# Minibinder design against Actinomyces serine/threonine phosphatase stp

The target is serine/threonine phosphatase stp from Actinomyces, possibly a single domain of it.

Target sequence: MTDAAWAGVAHRAGGQAQDDAAQGADQMAGEYPGAMTHPTVVGAATDVGRLRTVNEDGCIAISPVFIVVDGMGGHAAGQAASRAAIEALHSLVGVPITSIDQVVDAVAAAQAAIVSIPSHAAFLPGATVAGAVIAELPDPDPLQPPQSTWLVFNIGDARVYLLRYNILSQITRDHSQVQVLIDSGELTAQQARRDPRRNVVTRALGGGIADTAIPDLYTLAVEPGDRLLVCSDGLSDELDDEALATILAAGFPAQRTAELLVAASLEEGGHDNTTALVVDVPLPEHR

Starting binder sequence: MDEFPNFSADPFNFSTGDGEVRFTRFTIDPDSYDDDDDDAVVLILSISKDGRFRIFAIKGDKIKIYKTDDPDDLPELLEKAIKKAKE

All structures and binding effects described here are computed, and none has been measured.

## Round 1: I44V, I63A, I65K

With I44V, I63A and I65K, predicted binding is greatly reduced from the starting design, the first reference. No reliable pose emerges. In the reference, binder Ile44 touches target Thr246 and Ala250, Ile63 sits against Ile247, Leu260, Ala263 and Ala264, and Ile65 meets Glu268. Trimming side chains over this hydrophobic surface is a plausible cause.

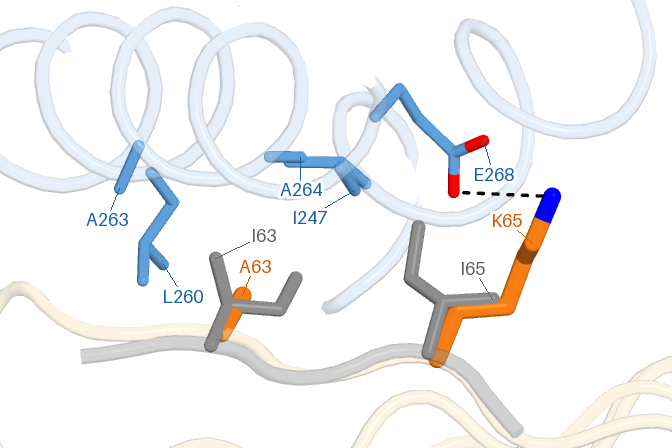
I63A and I65K near target Ile247, Leu260 and Glu268, with old side chains gray, new ones orange and target residues blue. Dashes in these pictures mark polar contacts in a single prediction; the description keeps to bonds found in a majority of the models.

## Round 2: F56D, I65Y

F56D with I65Y ranks far lower. The binder cannot be placed with confidence. Its Phe56 normally covers target Ala243, Thr246 and Ile247, where burying a carboxylate is likely costly, though the bulkier residue at 65 may contribute.

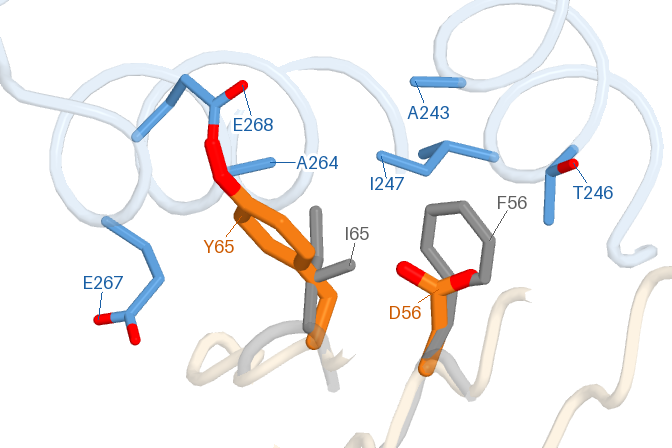
F56D and I65Y with target Ala243, Thr246, Ile247 and Glu268.

## Round 3: S15D, D35E, I63T

S15D, D35E and I63T sharply reduce predicted binding. Binder Ser15 forms backbone hydrogen bonds with target Asn166 and Leu168, while Asp15 makes no stable contact. The smaller, polar Thr63 retains only target Ala264. Either loss could matter, whereas binder loop position 35 is marginal to begin with.

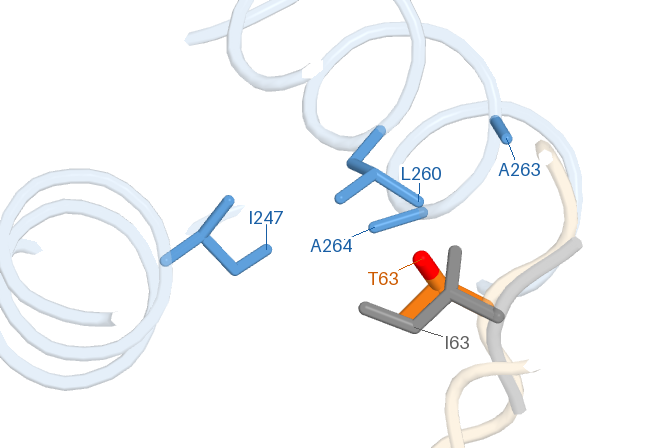
I63T beside target Ile247, Leu260, Ala263 and Ala264.

## Round 4: F14I, F56Y

F14I and F56Y improve predicted binding, and this design becomes the reference. Binder Ile14 keeps target Asn166, Ala245 and Ala249 and also reaches Leu163. Its branched side chain may suit the strand and this nonpolar spot. Binder Tyr56 preserves the old ring's contacts. Neither replacement can be credited alone.

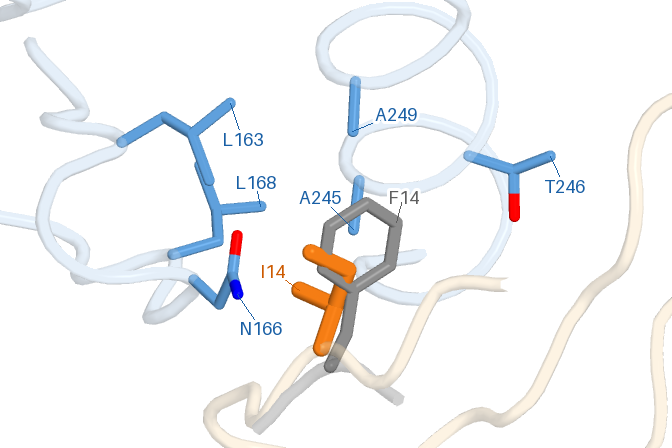
F14I among target Leu163, Asn166, Ala245 and Ala249.

## Round 5: F12Y, T16S, S48Y

F12Y, T16S and S48Y leave predicted binding essentially unchanged, so the reference stays. Binder position 12 still only grazes the target, and Ser16 still meets target Asp241. Binder Tyr48 adds a hydrogen bond to target Asp240, perhaps offset by binder Ser46 losing its bond to Glu242.

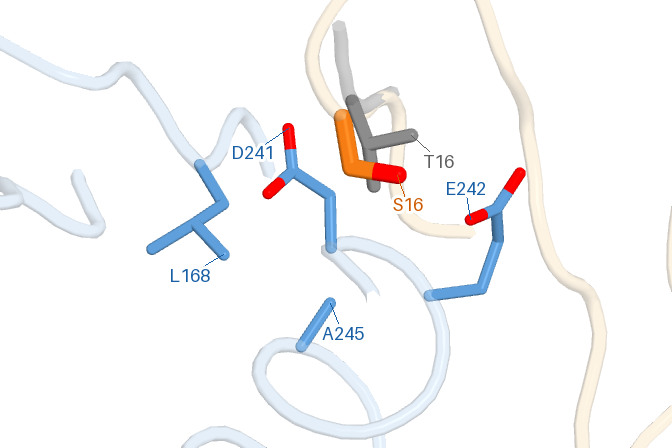
T16S near target Asp241 and Glu242.

## Round 6: V42T, S48T, R52I

The design with V42T, S48T and R52I ranks lower. Binder Thr42 still touches target Phe252 but brings a hydroxyl to a nonpolar contact. Thr48 rests against target Glu242, while Ile52 gives up the arginine's salt bridge to it. The added polarity or the lost charge could be responsible.

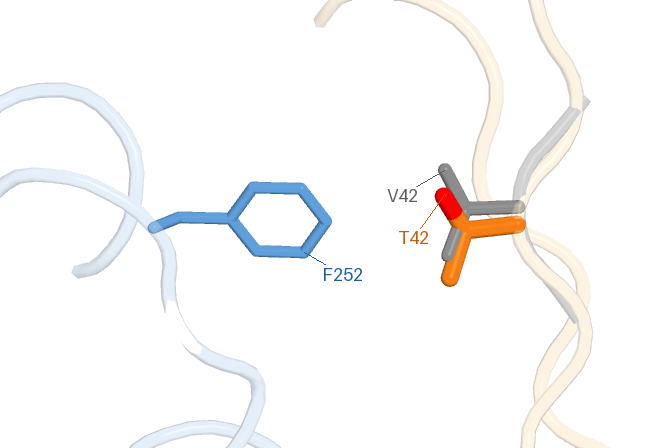
V42T next to target Phe252.

## Round 7: I14V, T16V

After I14V and T16V, the ranking is about the same and the reference is kept. The shorter binder Val14 retains only target Ala245, and Val16 meets Asp241 as threonine does. The wider reach of Ile14 therefore appears dispensable in this combination.

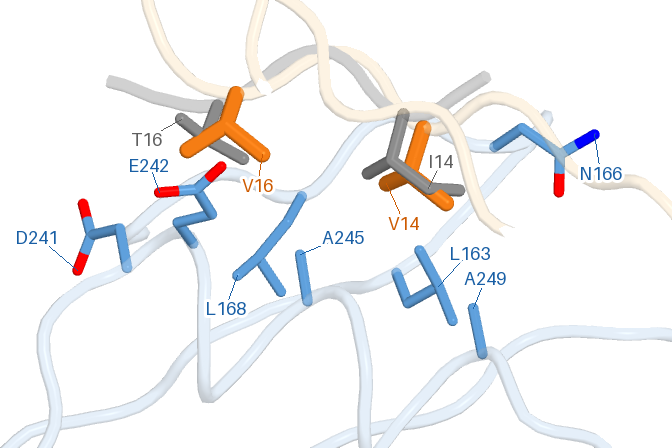
I14V and T16V with target Leu163, Asp241, Ala245 and Ala249.

## Round 8: S48N, D61L, K67R

Predicted binding is improved by S48N, D61L and K67R, which are carried forward. Binder Asn48 hydrogen-bonds to target Glu242, which serine only brushes. Leu61 lies along target Arg256 and Glu259, removing a negative charge from the latter's neighborhood. Arg67 maintains the salt bridge to target Glu268. Better matching to these acidic residues may explain the gain, although binder Arg52 loses its bridge to Glu242.

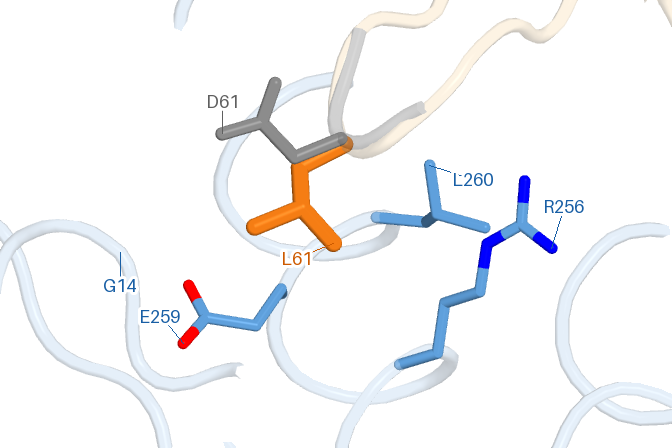
D61L near target Arg256, Glu259 and Leu260.

## Round 9: T16Y, D38F, K62R

T16Y, D38F and K62R rank higher and form the new reference. Binder Tyr16 keeps target Asp241 and extends to Glu242, adding packing and a hydrogen bond. Phe38 rests on target Arg256 without the aspartate's salt bridge, and binder Asp36 gains a backbone hydrogen bond to that arginine. Arg62 remains peripheral. The tyrosine's reach is a plausible contributor, but it is not tested alone.

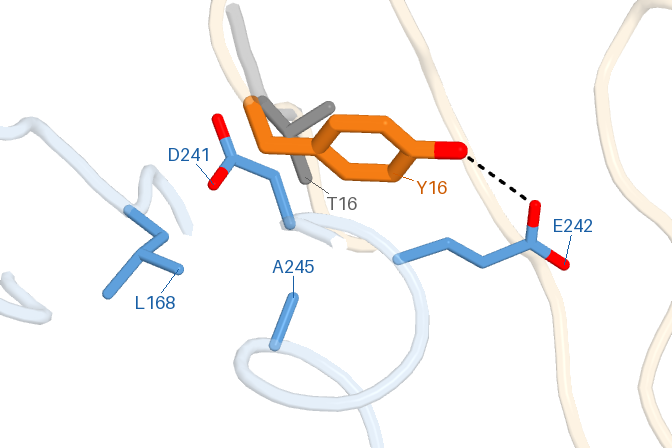
T16Y beside target Asp241, Glu242 and Ala245.

## Round 10: L61A, I63F, R67I

L61A, I63F and R67I reduce predicted binding. Binder Ala61 no longer reaches target Glu259, and Ile67 cannot pair with Glu268. Phe63 touches the same hydrophobic residues as isoleucine, so the contacts point more toward the other replacements, though an awkward ring fit remains possible.

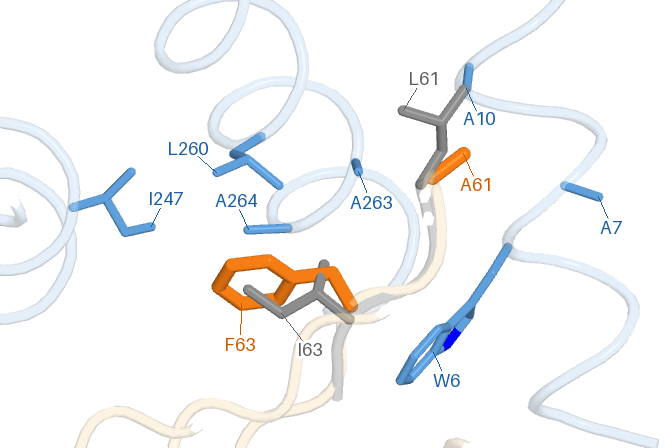
I63F and L61A near target Ile247, Leu260 and Ala264, with the old binder superimposed on the new pose.

## Round 11: Y16N, Y56L, R67V

A much lower ranking follows Y16N, Y56L and R67V. Binder Asn16 loses target Glu242, Leu56 no longer covers Ala243, and Val67 drops the salt bridge to Glu268. Binder Phe23 also leaves target Ala249 and Ala250, suggesting that the smaller side chains loosen the interface more widely.

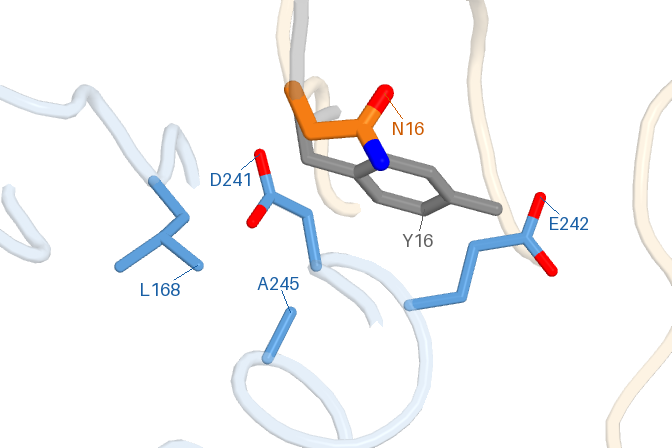
Y16N near target Asp241 and Glu242.

## Round 12: S15Y, I58K

With S15Y and I58K, predicted binding falls steeply. No dependable pose is found. In the reference, binder Ile58 nestles against target Phe252 and Leu260, an unlikely home for a charge. Tyrosine at 15 might also disturb the backbone pairing with target Asn166 and Leu168.

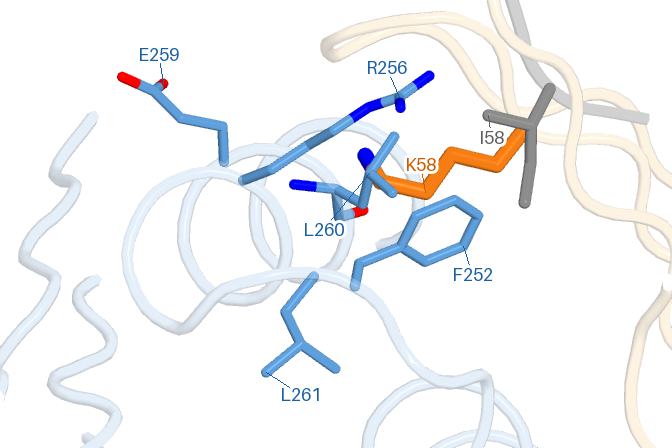
I58K near target Phe252, Arg256 and Leu260, with the variant superimposed on the earlier pose.

## Round 13: Y56K, R62F

Y56K and R62F rank far below the reference. Binder Lys56 hydrogen-bonds to target Thr246 but loses Ala243, and binder Ile63 separates from target Ile247. Position 62 hardly meets the target with either residue, so exchanging the ring at 56 for a flexible, charged chain is the likelier cause.

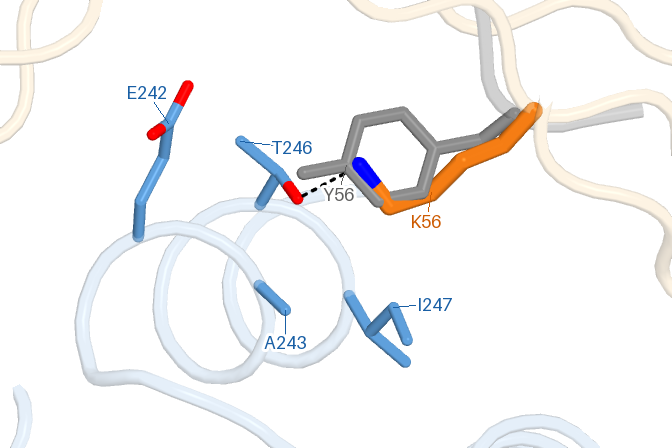
Y56K with target Ala243, Thr246 and Ile247.

## Round 14: F38L, R54L, I58T

Predicted binding is strongly reduced by F38L, R54L and I58T. Binder Leu38 still touches target Arg256, but Leu54 forfeits the salt bridges to Asp240 and Glu242, and Thr58 loses Phe252. Charge pairing and hydrophobic coverage suffer together, so their shares cannot be separated.

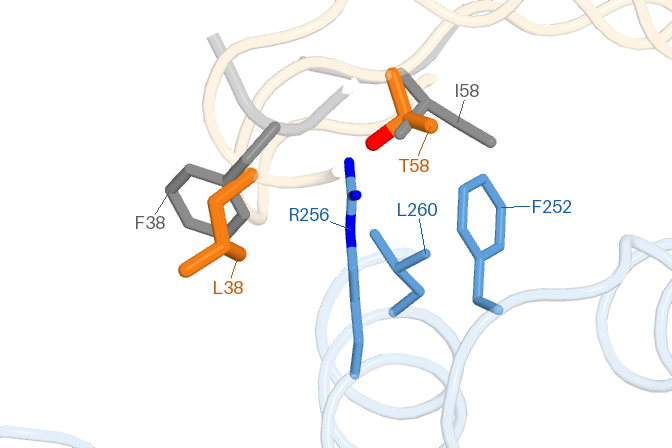
I58T and F38L near target Phe252, Arg256 and Leu260.

## Round 15: Y16Q, N48D, R67K

Y16Q, N48D and R67K give a far lower ranking. Binder Gln16 touches only target Asp241, while Asp48 puts a negative charge where asparagine hydrogen-bonds to Glu242. Lys67 keeps the bridge to target Glu268, so lost bonds and repulsion around Glu242 are the more likely explanation.

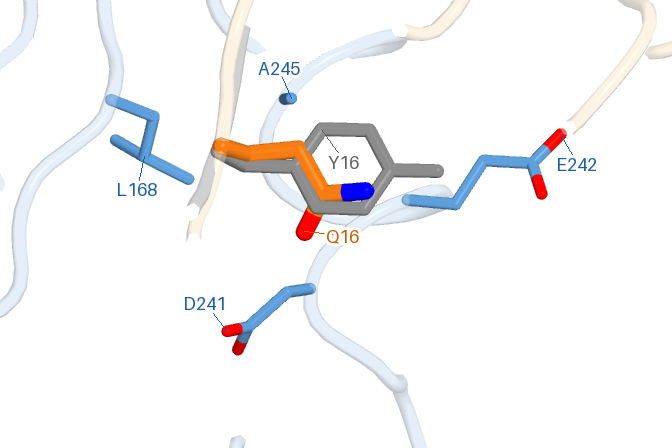
Y16Q beside target Asp241 and Glu242.

## Final design

The best design is the reference from round 9, carrying F14I, T16Y, D38F, S48N, F56Y, D61L, K62R and K67R. It ranks far higher than the start, and its interface is predicted with confidence.

Final binder sequence: MDEFPNFSADPFNISYGDGEVRFTRFTIDPDSYDDDDFDAVVLILSINKDGRFRIYAIKGLRIKIYRTDDPDDLPELLEKAIKKAKE

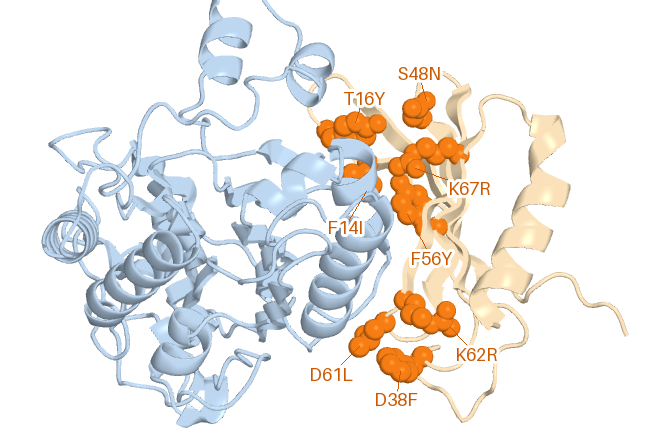
The final complex, with the target pale blue, the binder pale orange and side chains that differ from the start as orange spheres.

## What the predictions favor

These preferences are inferred from replacements made in groups. The predictions favor a hydrophobic binder sheet over the target's Ala243, Thr246, Ile247, Phe252, Leu260 and Ala264. That means an aromatic ring at binder position 56 and isoleucines at 58 and 63, supported by Phe23, Val42 and Ile44. Every design with a smaller or charged residue at 56, 58 or 63 ranks far lower.

Around this center, the target's acidic residues favor hydrogen-bond donors and positive charges. Binder Tyr16, Asn48 and Arg54 converge on target Glu242, while Lys64 and Arg67 pair with Glu267 and Glu268. Binder Leu61 and Phe38 offer nonpolar surface to target Glu259 and Arg256. At the sheet's edge, binder Ser15 pairs its backbone with the target, beside a nonpolar residue at 14.

The predictions argue against shrinking or charging the hydrophobic center, disrupting that backbone pairing, removing the positive charges at binder 54 and 67, and placing an acid at 48, next to target Glu242.